# Nanobody design against 65-kDa microtubule-associated protein 5

The target is 65-kDa microtubule-associated protein 5 from flowering plants (Mesangiospermae), and the sequence used may represent a single domain. The binding site is mostly helical, with a few loop residues, and mixes nonpolar side chains with polar and charged ones.

Target sequence: MKELVFKRQNELEEIYRGVHMDVNSDAARQLLINLIESGDVDLSNLLSSMDDEITKAKQEALSRKDILDKVEKWKHASEEEKWLDDYEKVNLI

Starting nanobody (VHH) sequence: EVQLLESGGGLVQAGDSLRLSCAASGRVSSNYIFGWFRQAPGKEREFVAAIIWIAGRTYYADSVKGRFTISRDNAKNTVYLQMNSLKPEDTAIYYCAAVEATDTSGLRRENFYDYWGQGTQVTVSS

In silico complex, binder last:
Amino acid sequence: MKELVFKRQNELEEIYRGVHMDVNSDAARQLLINLIESGDVDLSNLLSSMDDEITKAKQEALSRKDILDKVEKWKHASEEEKWLDDYEKVNLI
Amino acid sequence: EVQLLESGGGLVQAGDSLRLSCAASGRVSSNYIFGWFRQAPGKEREFVAAIIWIAGRTYYADSVKGRFTISRDNAKNTVYLQMNSLKPEDTAIYYCAAVEATDTSGLRRENFYDYWGQGTQVTVSS
């Protein structure tokens, strides 16, 4: 079970790296080590919570890409609208 | 870096329930620990409850055990404090706090936490 915890942490770190999110991987790994060694955490519950975090990270990665795409489209639309407004002003006749 | 915004405070009667929210914006990583602290007029800020984000493990001050429940909504990056059976002595400003942690040994101390919200007033009338 301990090996599975760190495999999930590897997956989280890979997702965050793919969307250029700053994470402190050493601190996160150290917290996991301390939680496991202290015995204060049920490993099955920890694994389930990490699966939820992975699902959230995947959704955030998709949303981040989608937002960037929408911002770029909005910029293009705004630039086109400004050009049309300028064209209309020049052609007052 | 994370910014914290508390909400849900107000005026209630003794015996009532109230739920506080702490919305976290910015980057919230898996190694965050969140805490609730409170400060009554003329008193020092005191620990109320804490939660380890990745594990869901919770901790409580003895004075609130059985009445208060700390929880989190992973999708909303939000921490809650459900306060039941409120007493006049629960009257205080409640602060949300957070830290990127490597262990849990100091989570009851206010100097363990790096990030703090502005606080929300809870007033319990008799």

All structures and binding outcomes are computational estimates, and none has been measured. Residues are numbered sequentially along each chain, not by an antibody scheme. Each mutant carries one change in the binder and is compared with the baseline, the best design so far.

## The CDR1 contact surface

S30I appears, in the model, to improve binding to the target. The original serine in CDR1 only grazes target Q9 and A28, whereas isoleucine rests against target A28, L32 and E53. Binder I54 also gains packing and a backbone hydrogen bond with target S49. The larger, nonpolar side chain probably covers helical surface that serine leaves exposed. This mutant becomes the baseline.

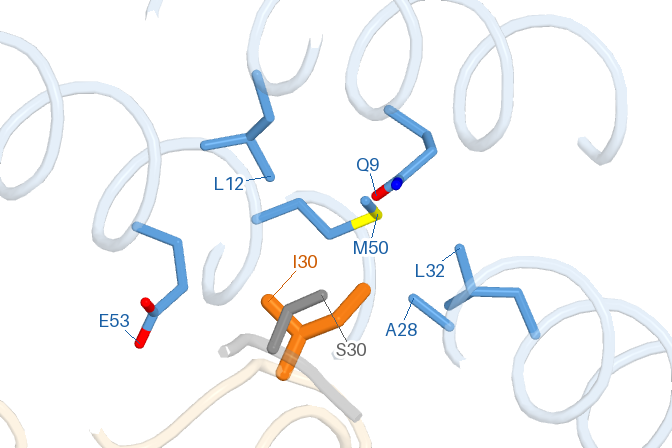
S30I near target A28, L32 and E53, with the old side chain in gray, the new one in orange and target residues in blue. In every panel, a dashed line is a polar contact in that particular model; the text goes by what most predictions agree on, which may be fewer bonds.

What R27W produces is tighter predicted binding. Arginine at this CDR1 position lies against target M21. Tryptophan keeps that contact and extends to target Y16, K56, A57 and E60. Its broad ring plausibly suits both the nonpolar residues and the hydrocarbon portions of the charged ones. The baseline is now S30I/R27W.

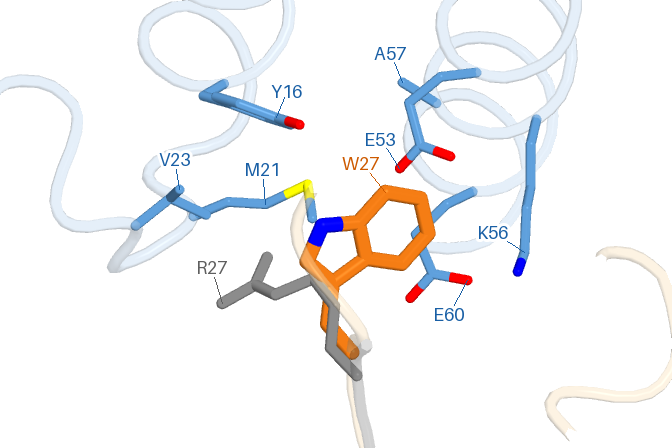
R27W with target Y16, M21, K56, A57 and E60.

N31P leaves predicted binding essentially unchanged. Asparagine contacts target A28 and L31, while proline contacts target A27 and A28. Binder W27 and W53 gain hydrogen bonds to target Y16 and E53, respectively, and binder I30 trades target E53 for L12. A compact residue seems acceptable here even without an amide, but the baseline keeps N31.

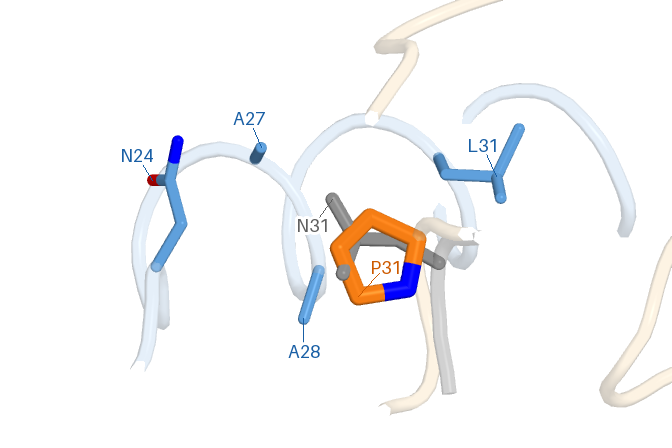
N31P with target A27, A28 and L31.

## The CDR2 contact surface

Our calculations indicate that R57L strongly disfavors complex formation. In the baseline, this arginine only brushes target D40. Leucine instead engages target L35, V41 and L46, and the binder shifts position. Binder I30, N31 and I54 gain contacts, but binder W27 loses target Y16, K56 and A57. The new nonpolar packing may therefore come at the expense of the tryptophan's fit. The change is discarded.

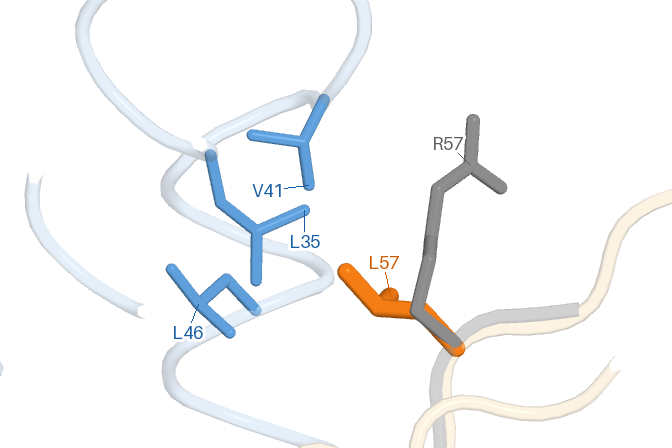
R57L with target L35, V41 and L46, the previous binder superimposed on the new pose.

With I54V, the binder likely ranks alongside the baseline in predicted affinity. Isoleucine lies against target L46, S49 and M50. The shorter valine retains only the L46 packing and the backbone hydrogen bond to S49, while binder W53 gains a hydrogen bond to target E53. The extra carbon seems dispensable, or its loss is compensated. The baseline keeps I54.

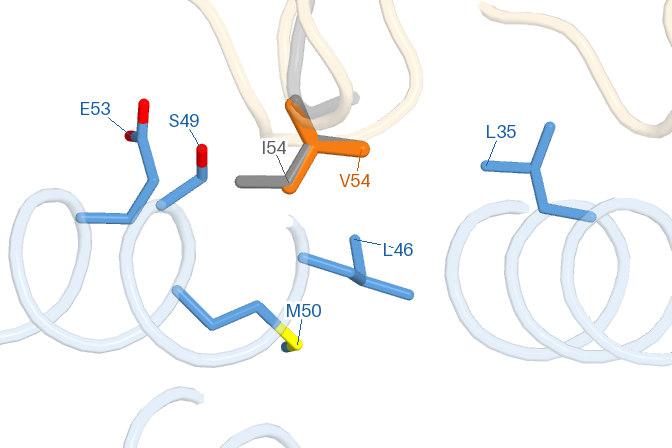
I54V with target L46, S49 and M50.

When R57K is introduced into the baseline, computed binding holds steady. Lysine, like arginine, makes only marginal contact with target D40. Both are long and positively charged, which may make them interchangeable beside this acidic loop residue. The baseline keeps R57.

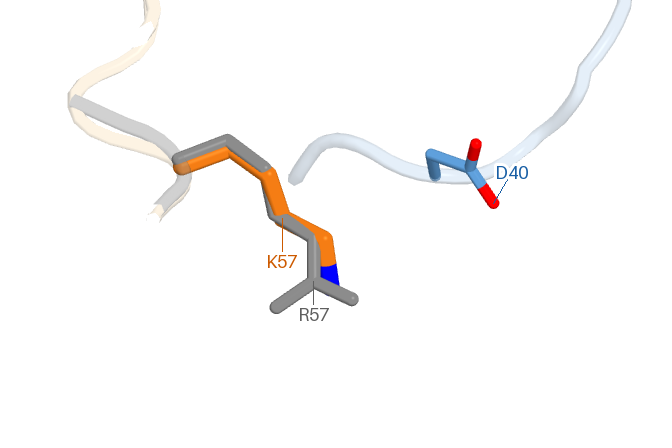
R57K with target D40.

## CDR1 and CDR3 around target residues A27 to N34

N31F appears to impair modelled binding severely. Phenylalanine keeps the asparagine's contacts with target A28 and L31 and adds target Q9 and L32. However, binder I30 loses target A28 and L32, and binder I54 loses its packing against target S49. The ring probably crowds its neighbor off a useful surface, and the change is rejected.

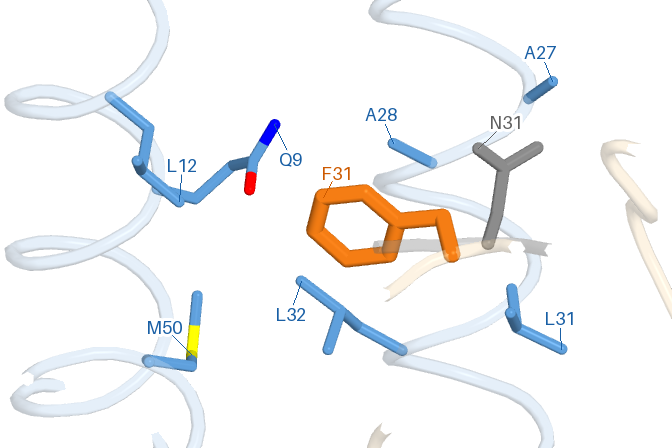
N31F with target Q9, A28, L31 and L32.

What D103T produces in the calculations is essentially unaltered binding. Aspartate and threonine at this CDR3 position both skim target L31 and N34, suggesting that the negative charge matters little. The baseline keeps D103.

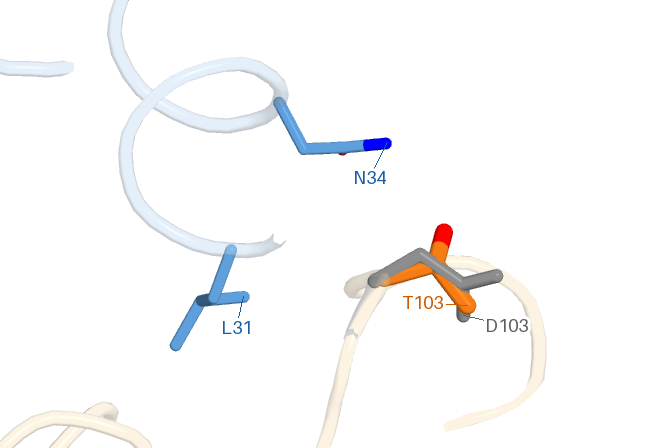
D103T with target L31 and N34.

N31I greatly weakens predicted binding. Isoleucine retains target A28 and L31 and adds A27. Binder W53, I54 and N74 gain contacts with target E53, while N74, a framework residue, loses a hydrogen bond to target K56. These contacts do not readily explain so large a penalty, although a bulky, branched side chain may fit less well than asparagine or proline. The change is dropped.

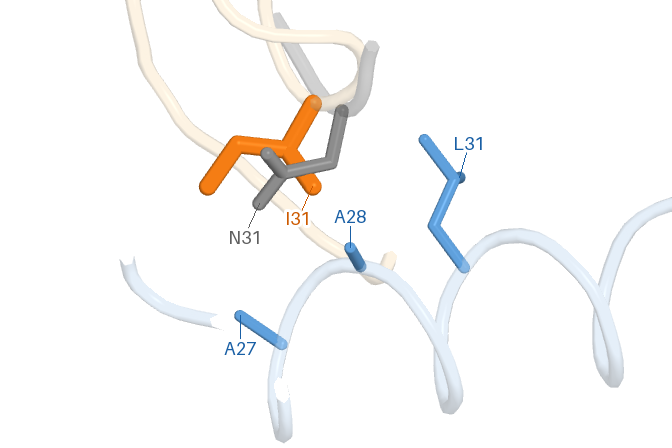
N31I with target A27, A28 and L31.

Our calculations indicate that I30T disfavors complex formation. Threonine still meets target E53 but gives up target A28 and L32, while binder N31 picks up target A27. Together with the original serine, this suggests that a small hydroxyl-bearing side chain cannot supply the nonpolar packing of isoleucine. The baseline keeps I30.

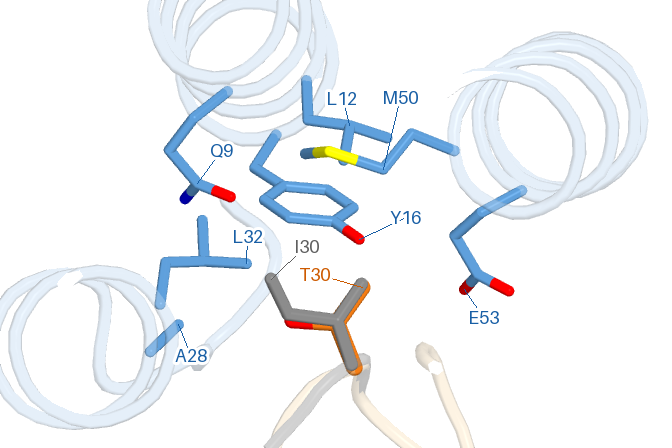
I30T with target A28, L32 and E53.

With T102I, the binder is expected to rank level with the baseline. Both side chains at this CDR3 position sit against target A27 and Q30, and the mutant adds a backbone hydrogen bond to target N34 without evident benefit. The threonine hydroxyl seems unnecessary for this packing. The baseline keeps T102.

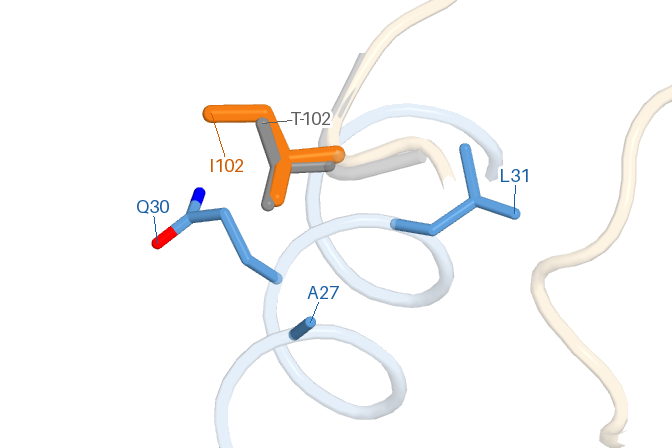
T102I with target A27, Q30 and L31.

When D103N is introduced, predicted binding stays about the same. The amide removes the charge while preserving the shape, and contact with target L31 and N34 remains slight, as expected for a peripheral position. The change is not carried forward.

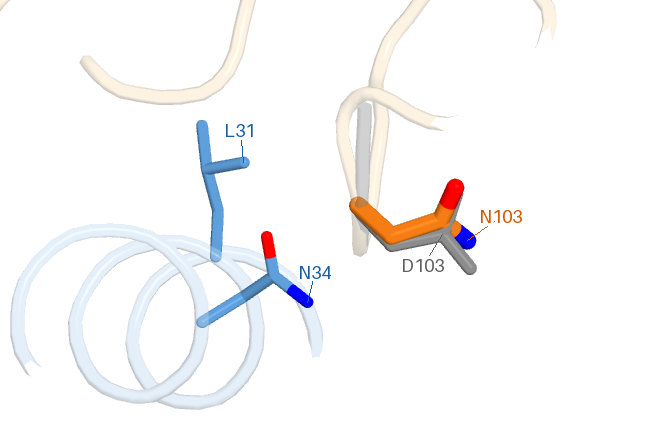
D103N with target L31 and N34.

## The surfaces around target M21 and L31 to L35

W27E appears to impair binding in the model. Glutamate loses the tryptophan's packing against target Y16, M21, K56, A57 and E60, and merely grazes target D22. A new hydrogen bond from binder W53 to target E53 does not make up the difference. Loss of the ring is the likely cause, perhaps compounded by placing a negative charge near acidic target residues. The baseline keeps W27.

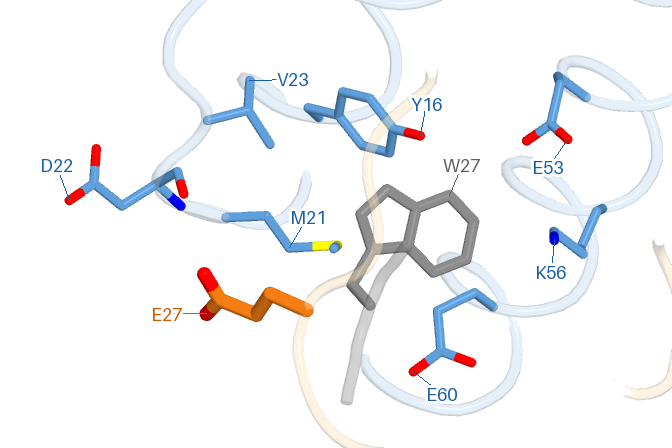
W27E with target Y16, M21, D22, K56 and E60.

What I52E produces is much weaker predicted binding. Isoleucine in CDR2 rests on target L35, which glutamate scarcely reaches. Binder W27 also loses target K56, and binder N31 loses target A28 and L31, although binder V28, W53 and A55 make new contacts. A carboxylate is probably costly to place against leucine, and the disturbance seems to spread into CDR1. The change is rejected.

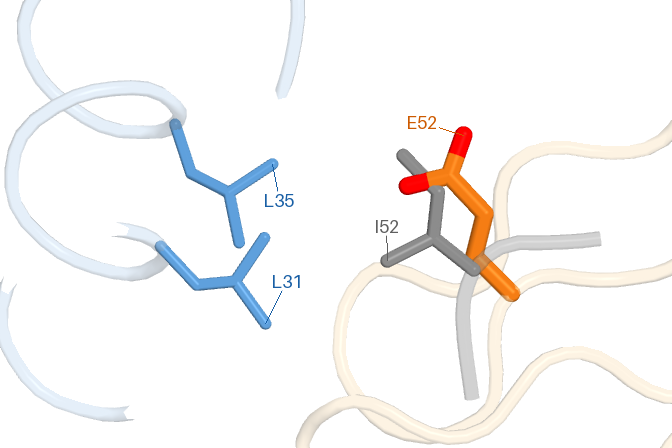
I52E with target L31 and L35.

I52L leaves computed binding about where it was. Leucine preserves the contact with target L35. The backbone hydrogen bond to target S49 passes from binder I54 to binder A55, which also meets target L46. Nonpolar character seems to matter more here than the position of the branch. The baseline keeps I52.

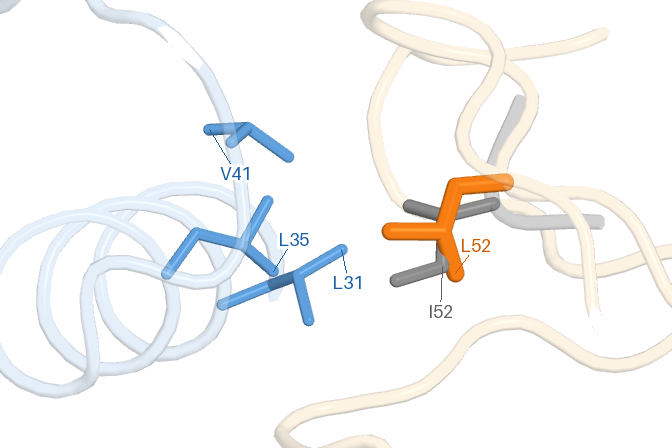
I52L with target L31, L35 and V41.

Our calculations indicate that D103Q is neutral toward complex formation. Although longer than aspartate, glutamine still makes only glancing contact with target L31 and N34, so its added reach apparently offers nothing. The baseline is unchanged.

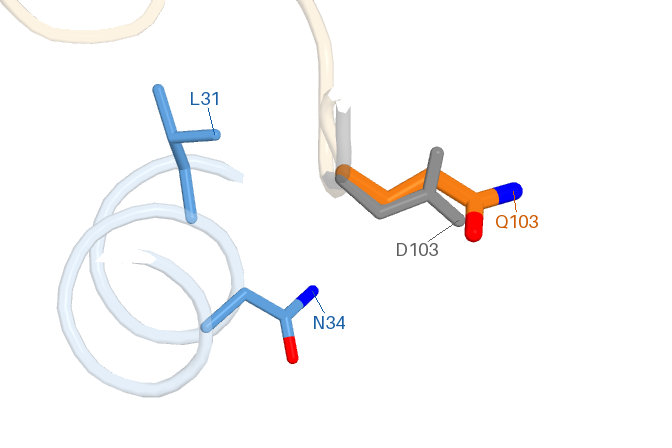
D103Q with target L31 and N34.

With W27D, the binder likely ranks below the baseline in predicted affinity. Aspartate retains target M21 but loses Y16, K56, A57 and E60, while binder W53 again gains a hydrogen bond to target E53. As with arginine and glutamate, a charged side chain seems a poor substitute for the broad aromatic surface. The change is discarded.

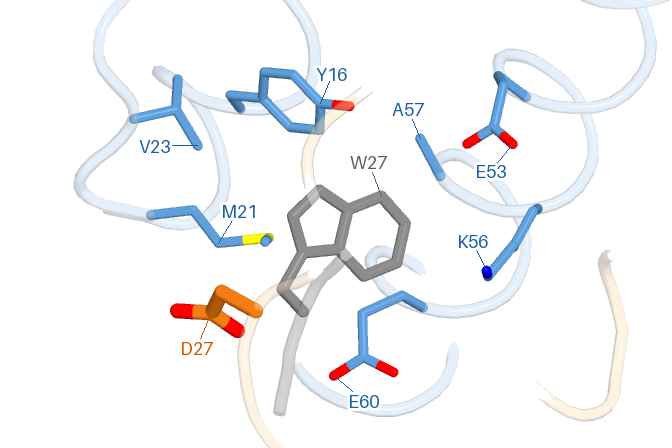
W27D with target Y16, M21, K56, A57 and E60.

## The whole interface

The best design is S30I/R27W. It is predicted to bind far better than the starting nanobody, and its interface is modelled with moderate confidence.

Final sequence: EVQLLESGGGLVQAGDSLRLSCAASGWVSINYIFGWFRQAPGKEREFVAAIIWIAGRTYYADSVKGRFTISRDNAKNTVYLQMNSLKPEDTAIYYCAAVEATDTSGLRRENFYDYWGQGTQVTVSS

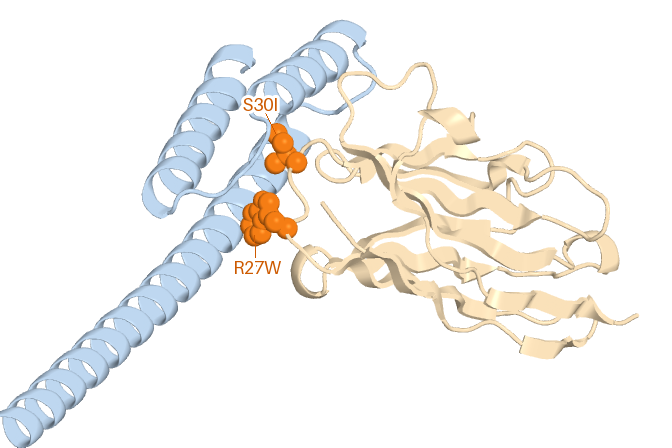
The final complex, with the target in pale blue, the binder in pale orange and binder W27 and I30 as orange spheres.

The predictions favor nonpolar packing from CDR1: a large aromatic residue at binder position 27, spanning target Y16, M21, K56, A57 and E60, and isoleucine at position 30, against target A28 and L32. In CDR2, they favor isoleucine or leucine at position 52, facing target L35, and accept isoleucine or valine at position 54, beside target L46. Binder N74 and N77 form hydrogen bonds to target K56, but their importance is untested. In CDR3, position 102 accepts threonine or isoleucine, and position 103 tolerates every polar replacement tried.

The calculations argue against charged residues at binder position 27, small polar ones at 30 and an acidic one at 52. Added nonpolar bulk is not always useful either. Position 31 does best with compact asparagine or proline, and position 57 with arginine or lysine. The bulky hydrophobic residues tried at those positions gain local contacts, yet disturb others and sharply reduce predicted binding.